# Reviewing a minibinder for a putative Sporolactobacillus hydrolase

The target is a putative hydrolase of the HAD superfamily from Sporolactobacillus.

Target sequence: METKEWIFFDLGSTLIDESAQENYIVRQMSRALATLGCSYSADYIRHLREEACKAYKHTANDVLPSLVENDEQYEFVRSKAVYLPEQEFLYPKVIELLSDLSARYHLGIIANQSDDAQERMKKLNIHEYFSVFALSGELGIKKPDARIFSYALEQAGCTPGEAYMVGDRLDFDIYPANKLRMKTIRVLQGMARLQKPKNSDYVPTMTVRAVDDLRKMLHKKR

Starting binder: SMTKKTRKRKVIKDMGDFIEDEEIKEELLKIVDEAGDDVTEAIEKAAKYLKENGYDDLADLVLEL

A model of the two together, with the target as the first chain:
Amino acid sequence: METKEWIFFDLGSTLIDESAQENYIVRQMSRALATLGCSYSADYIRHLREEACKAYKHTANDVLPSLVENDEQYEFVRSKAVYLPEQEFLYPKVIELLSDLSARYHLGIIANQSDDAQERMKKLNIHEYFSVFALSGELGIKKPDARIFSYALEQAGCTPGEAYMVGDRLDFDIYPANKLRMKTIRVLQGMARLQKPKNSDYVPTMTVRAVDDLRKMLHKKR
Amino acid sequence: SMTKKTRKRKVIKDMGDFIEDEEIKEELLKIVDEAGDDVTEAIEKAAKYLKENGYDDLADLVLEL
């Protein structure tokens, strides 16, 4: 009797290429800060966000407070640097990847996303491949809290050893999944490719350069 | 509102949040505090100290202030 294993995916910088969105955000932050008399180029802000990411910090919440003088300025800049759904793009061959993997694996999502994430996945034509959704906007629980991973495993009806977690961030994706004894795959995509493991708990089971590389790595399983 | 010098000092000190080694973080804060209103000295000494301790990318960000 065959028991299919599970693959859980992050969205941002794993299935969804956020580089255009990130470039837009830092440009808007730079413009908003300039109207407040604070001169920081978009490139300076991008590099500071990369440093925050390498330090296992939030690239928005842990960066902007250092660039403003008070909460009023903070809220002003945030109001100008708004997320644009039309800047969401899949990485190359993601649909082909999900179609191929769904023949051998059950697929799910574990992601920190707003409550419209499932509708956005439908617009990207990827929603149909997934049968479990652990989304922070729906649950009020977010990575790296182990409870969002435990929720996904419970909905899947599988043990941690029967599941992979695929993500880009060592702190948000790899560490909490490792602590639950899931198998982990790090993708070297986006800003988090610059992160280094703090200790052995942050070391993934496998690392790939692009998410489509999973086709080769997991295809040999039989 | 803050002067340009005060903002630059704040940015350097807040970079301490990106430093895991507490001794290095504390020395960075001390360097900035001891420079006082001499922002040029704060930038130069902080960047030098960061490079000496393997934080080259943070040091480059300090030097761009």

Every structure here, and every gain, loss or neutral effect, is a computed estimate rather than a measurement.

## The first and fourth helices

In trial 1, the binder takes on Ser1 to Gly, Arg7 to Val and Leu61 to Ile, and its engagement with the target will likely be severely impaired. The variant has no reliable modelled position on the target. In the starting design, Arg7 forms a salt bridge with target Glu69, which valine cannot do, and Leu61 rests against target Tyr44, His47, Leu48 and Glu51. Ser1 hardly makes contact, so the other two substitutions are the likelier causes.

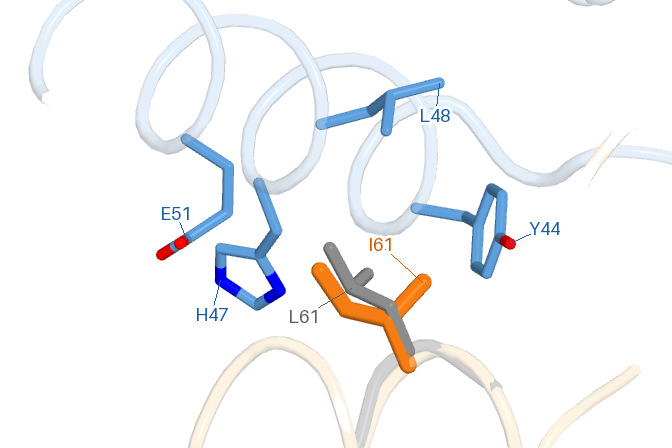
Leu61 to Ile, overlaid on the earlier pose, with the old side chain in gray, the new in orange, and target Tyr44, His47, Leu48 and Glu51 in blue. The close-ups each come from a single predicted structure, whose polar contacts are dashed; the discussion ignores those that don't recur across predictions.

Trial 2 combines Arg7 to Glu, Lys10 to Arg and Asp57 to Glu. Against the template, the best design so far, the prediction is far worse. Glu7 still touches target Cys38 but loses the salt bridge to Glu69. Arg10 keeps lysine's hydrogen bonds to the backbone of target Ser66 and Val68, but not Pro65. Glu57 gives up a salt bridge with target Lys54 and stays near the like-charged Glu51. Lost charge pairing plausibly explains the decline.

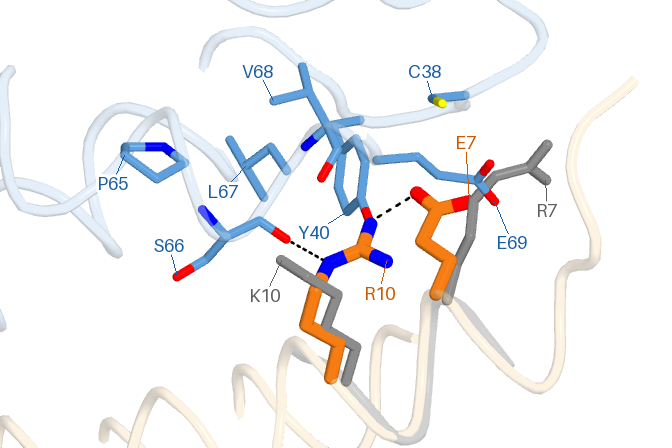
Lys10 to Arg and Arg7 to Glu beside target Cys38, Tyr40 and Pro65 through Glu69.

Once trial 3 makes only Arg7 to Glu and Lys10 to Arg, the binder is expected to grip much more loosely than the template. No dependable pose emerges. This pair is therefore damaging even with Asp57 intact, perhaps because it puts an acid where the binder meets target Glu69.

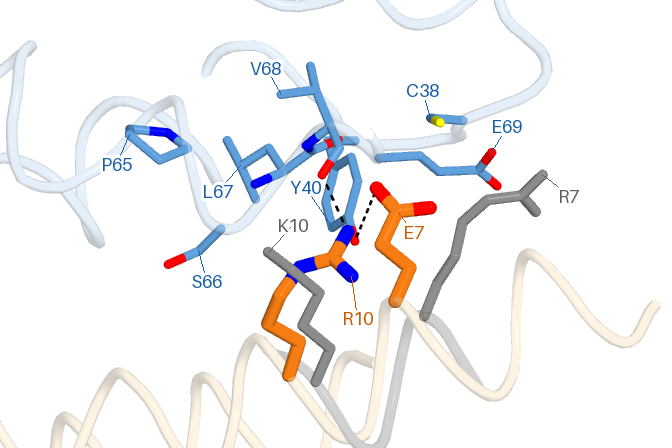
Arg7 to Glu and Lys10 to Arg near target Cys38, Pro65, Ser66, Val68 and Glu69.

Trial 4 introduces Glu20 to Asp, Leu61 to Ile and Leu65 to Tyr, and predicted affinity is far lower. Its placement is uncertain, leaving only the old contacts as clues. Glu20 lies against target Lys198, while Leu65 grazes target Tyr40 and Tyr44. Isoleucine branches closer to the backbone than leucine and may fit position 61 poorly, though its effect is not isolated.

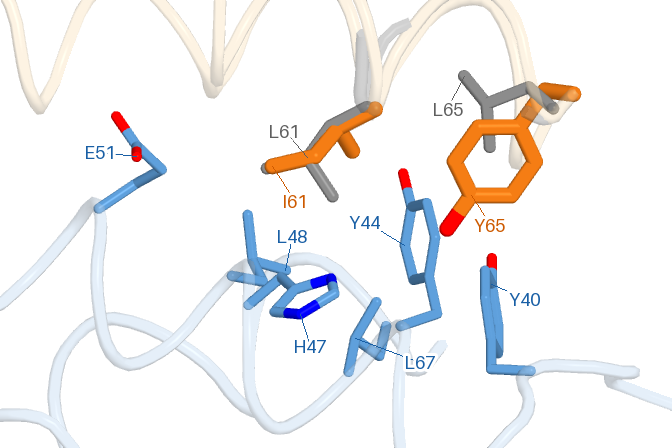
Leu61 to Ile and Leu65 to Tyr, overlaid on the earlier pose, near target Tyr40, Tyr44, His47, Leu48 and Glu51.

The trial 5 variant, with Asp17 to Tyr, Asp57 to Pro and Leu61 to Ile, probably binds much less strongly. It too lacks a trustworthy pose. Binder Asp17 only brushes target Lys57, and proline at binder position 57 cannot pair with target Lys54. Ile61 recurs among these losses, which makes it a suspect.

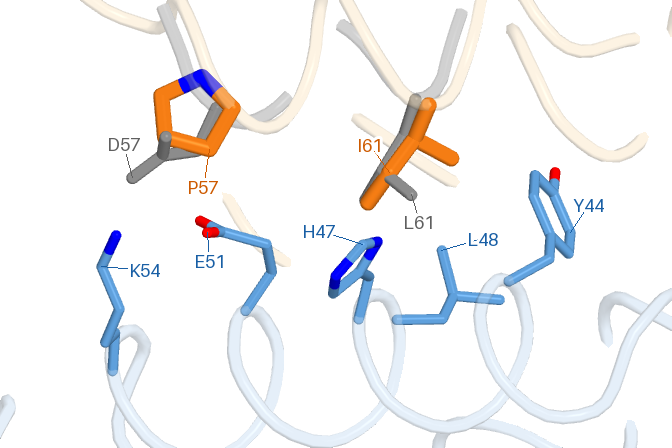
Leu61 to Ile and Asp57 to Pro facing target Tyr44, His47, Leu48, Glu51 and Lys54.

## The first helix and the surface around target Leu48

Once trial 6 puts Asp14 to Phe and Phe18 to Leu into the sequence, computed affinity is higher. Asp14 touches only target Ser66, whereas Phe14 also reaches Leu48, Asp62 and Val63. The smaller Leu18 keeps target Glu51, Ala52 and Ala55 but releases Leu48 and Lys57. Binder Met15 now meets Leu48 too, and Arg7 gains a hydrogen bond to the backbone of target Gly37, although Met2 leaves target Glu69. Moving the aromatic ring one helical turn seems to cover this partly nonpolar surface better. Both substitutions enter the template.

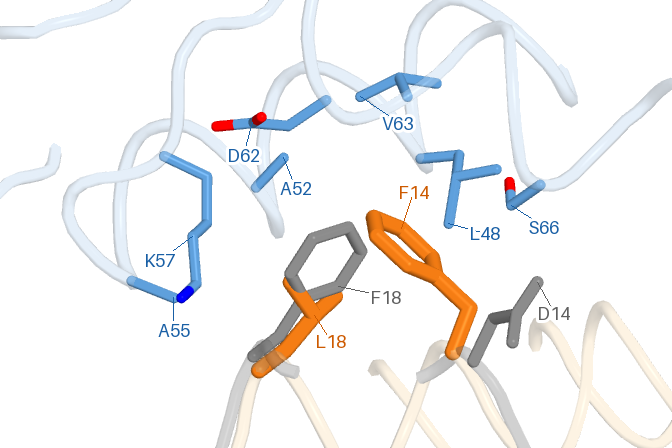
Phe18 to Leu and Asp14 to Phe against target Leu48, Ala52, Ala55, Asp62, Val63 and Ser66.

If the binder takes on Leu18 to Phe, Glu20 to Asp and Leu58 to Met, as in trial 7, its engagement will likely be greatly weakened. The complex cannot be modelled with confidence. The restored Phe18 may crowd Phe14, while the shorter Asp20 could lose the template's salt bridge to target Lys198. Met58 also alters a contact with target Glu51.

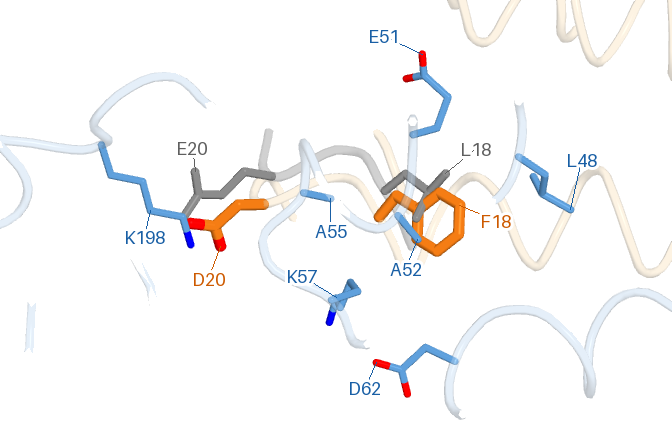
Leu18 to Phe and Glu20 to Asp with target Leu48, Glu51, Ala52, Ala55 and Lys198.

Trial 8, Lys4 to His with Leu18 to Val, is predicted to be far worse than the template. His4 gains a hydrogen bond to the backbone of target Gly37, but Arg7 loses its own and bonds to target Leu36 instead. Val18 no longer reaches target Ala52. Binder Phe14 also loses target Asp62, and Lys10 loses Pro65. Valine may be too short here, and new contacts near the binder's N-terminus apparently do not compensate.

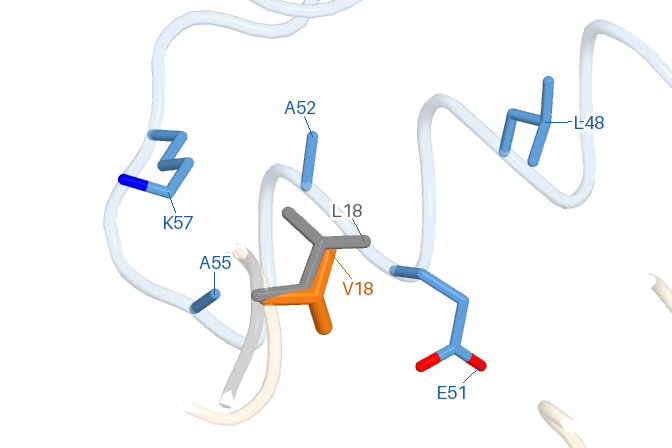
Leu18 to Val beside target Leu48, Glu51, Ala52, Ala55 and Lys57.

With Lys4 to Gln, Asp17 to Leu and Leu18 to Tyr in trial 9, the modelled grip is much looser. No convincing binding arrangement is found. Lys4 and Asp17 are marginal contacts, so suspicion falls on Tyr18, another large ring beside Phe14 where leucine fits against target Ala52 and Ala55.

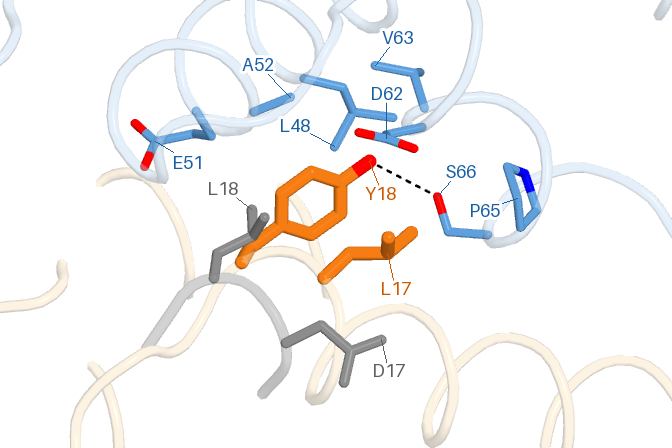
Leu18 to Tyr and Asp17 to Leu with target Leu48, Glu51, Ala52, Asp62, Val63 and Ser66.

Trial 10 brings Met15 to Ile, Asp17 to Ser and Glu20 to Gln, and predicted affinity rises. Ile15 only skims target Tyr44 and Leu48, where methionine packed against Leu48. Ser17 remains peripheral, and Gln20 touches target Lys198 without the salt bridge. Leu18 gains contact with target Lys57, but the contacts do not clearly explain the improvement. All three substitutions are carried forward.

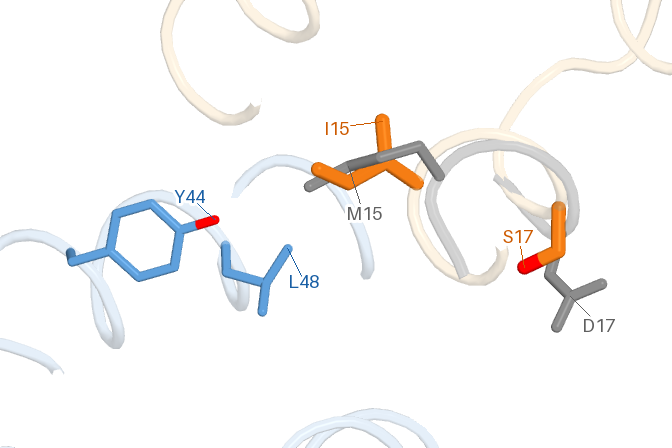
Met15 to Ile and Asp17 to Ser with target Tyr44 and Leu48.

## The outer surface and the first helix's contacts

The trial 11 variant, with Lys8 to Gln, Glu26 to Gln and Glu41 to Ala, probably binds about as strongly as the template. These positions, in the first three helices, make no lasting target contact before or after, which fits the neutral result. The template is unchanged.

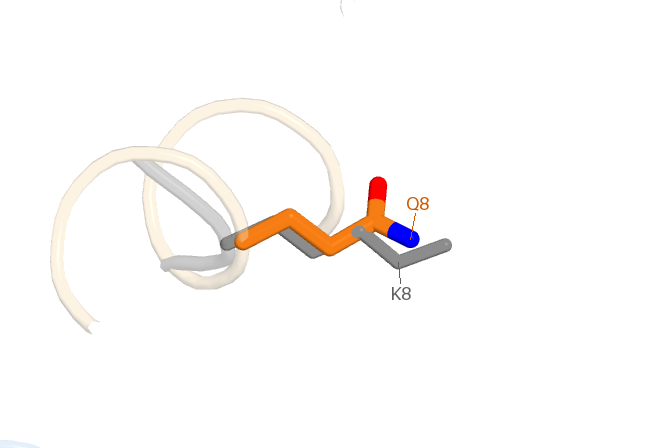
Lys8 to Gln, with no target residue close enough to be drawn.

Once Lys10 to Asp, Val11 to Met and Leu61 to Ala are in the sequence, in trial 12, expected affinity is far lower. The pose becomes unreliable. Aspartate cannot donate lysine's hydrogen bonds to the backbone of target Pro65 and Val68. Methionine adds length where Val11 meets target Tyr40, and alanine removes most of the side chain that lies against target Tyr44 and Leu48. Any of these could matter.

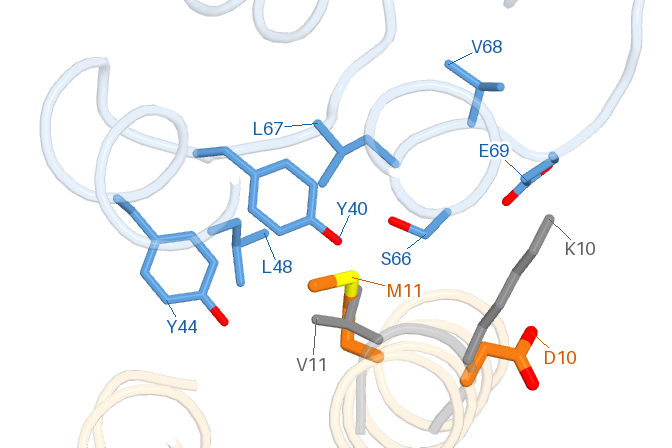
Val11 to Met and Lys10 to Asp near target Tyr40, Tyr44, Leu48 and Ser66 through Glu69.

If the binder takes on trial 13's Arg7 to Tyr, Leu18 to Gln and Leu65 to Phe, its engagement will likely suffer badly. It has no well-defined placement. Tyrosine lacks the charge to pair with target Glu69, glutamine brings a polar amide to target Ala52 and Ala55, and phenylalanine adds bulk beside target Tyr44. Their effects cannot be separated.

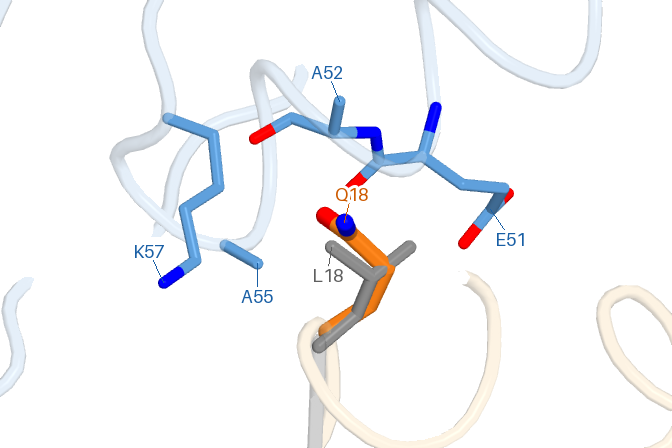
Leu18 to Gln, overlaid on the earlier pose, beside target Glu51, Ala52, Ala55 and Lys57.

## The fourth helix and target Glu51

Trial 14 combines Gly16 to Ala, Ala46 to Gly and Asp57 to Asn, and the prediction is better than for the template. Positions 16 and 46 have no steady contact with the target. Asn57 gives up the salt bridge to target Lys54, but replaces a like-charge encounter with target Glu51 with a hydrogen bond. Relief of that repulsion is a plausible cause, though Ala16 could also steady the first helix. All three join the template.

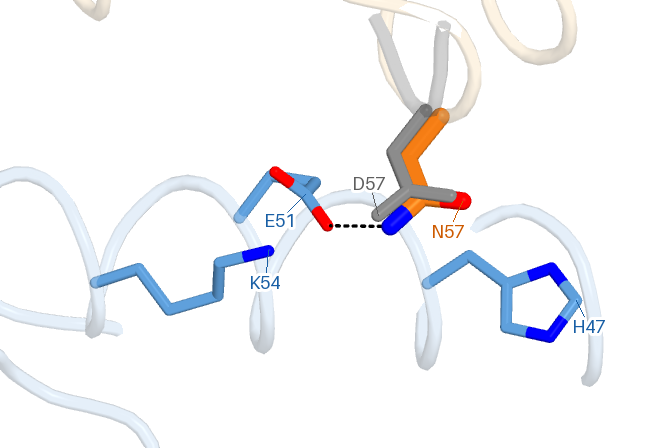
Asp57 to Asn beside target His47, Glu51 and Lys54.

Once trial 15 makes Leu61 to Phe and Glu64 to Ala, the binder is predicted to hold the target far more loosely. Phe61 meets the same target residues as leucine and keeps the backbone hydrogen bond with Tyr44. Ala64 still touches Tyr44 as well. The contacts therefore do not explain the loss, though the ring may fit less well.

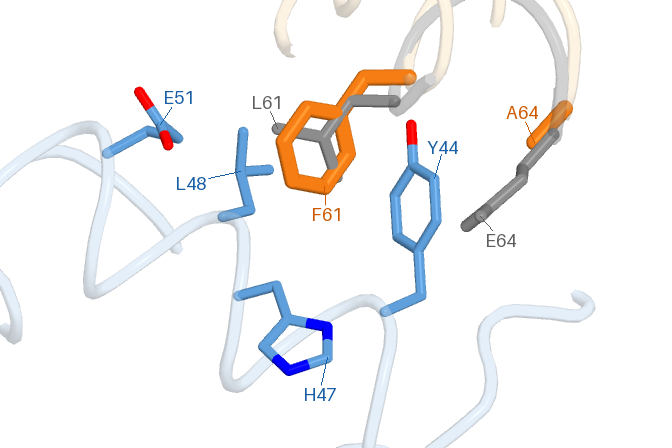
Leu61 to Phe and Glu64 to Ala against target Tyr44, His47, Leu48 and Glu51.

In trial 16, Ser17 to Thr with Asn57 to Pro leaves computed affinity about the same, and the template stays. Thr17, like serine, just brushes target Lys57. Binder Pro57 rests against target Glu51 without a hydrogen bond. This suggests that shedding the negative charge matters more than making that bond, and that proline was not the main problem in trial 5.

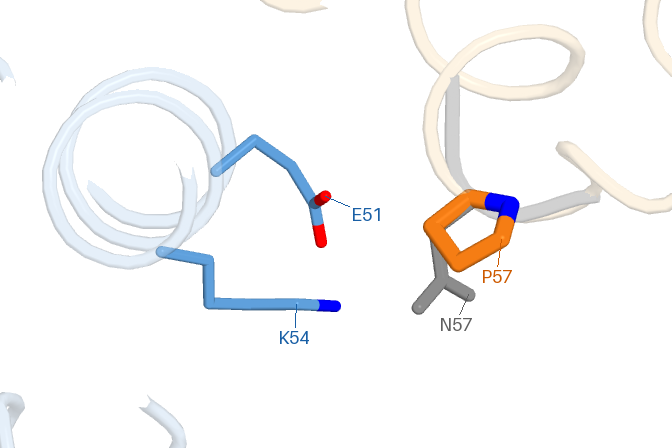
Asn57 to Pro beside target Glu51 and Lys54.

## The whole interface

The best design is that of trial 14, which includes the substitutions from trials 6 and 10. It is predicted to be far better than the start, with a confidently modelled interface.

Final binder: SMTKKTRKRKVIKFIASLIQDEEIKEELLKIVDEAGDDVTEAIEKGAKYLKENGYDNLADLVLEL

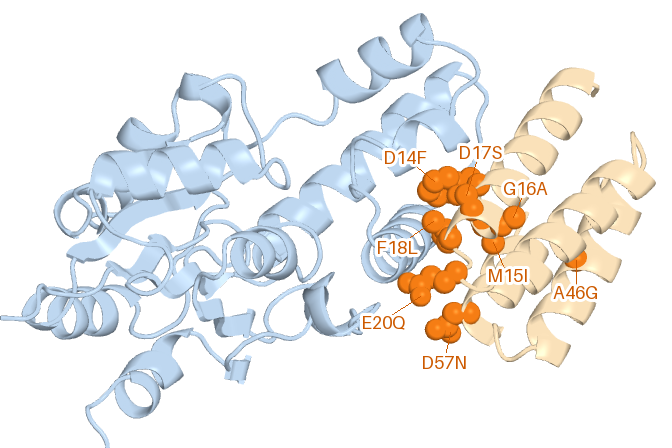
The final complex, with the target in pale blue, the binder in pale orange and side chains that differ from the start as orange spheres.

The predictions favor a binder whose first and fourth helices carry the interface. On the first, they favor an aromatic Phe14 over target Leu48 and Val63, paired with a medium-sized, nonpolar Leu18 against target Ala52 and Ala55. Positively charged Arg7 pairs with target Glu69, Lys10 donates hydrogen bonds to the neighbouring target backbone, and the compact Val11 meets target Tyr40.

On the fourth helix, they favor Leu61 against target Tyr44, His47 and Leu48, and an uncharged residue at position 57 beside target Glu51. Binder Leu58 also meets Glu51, while Glu64 and the terminal Leu65 flank Tyr44.

The predictions argue against acids at binder positions 7, 10 and 57, a second ring at 18 beside Phe14, a shorter or polar side chain at 18, and reshaping Leu61. Every trial replaced several residues together, so these single-position preferences remain inferences.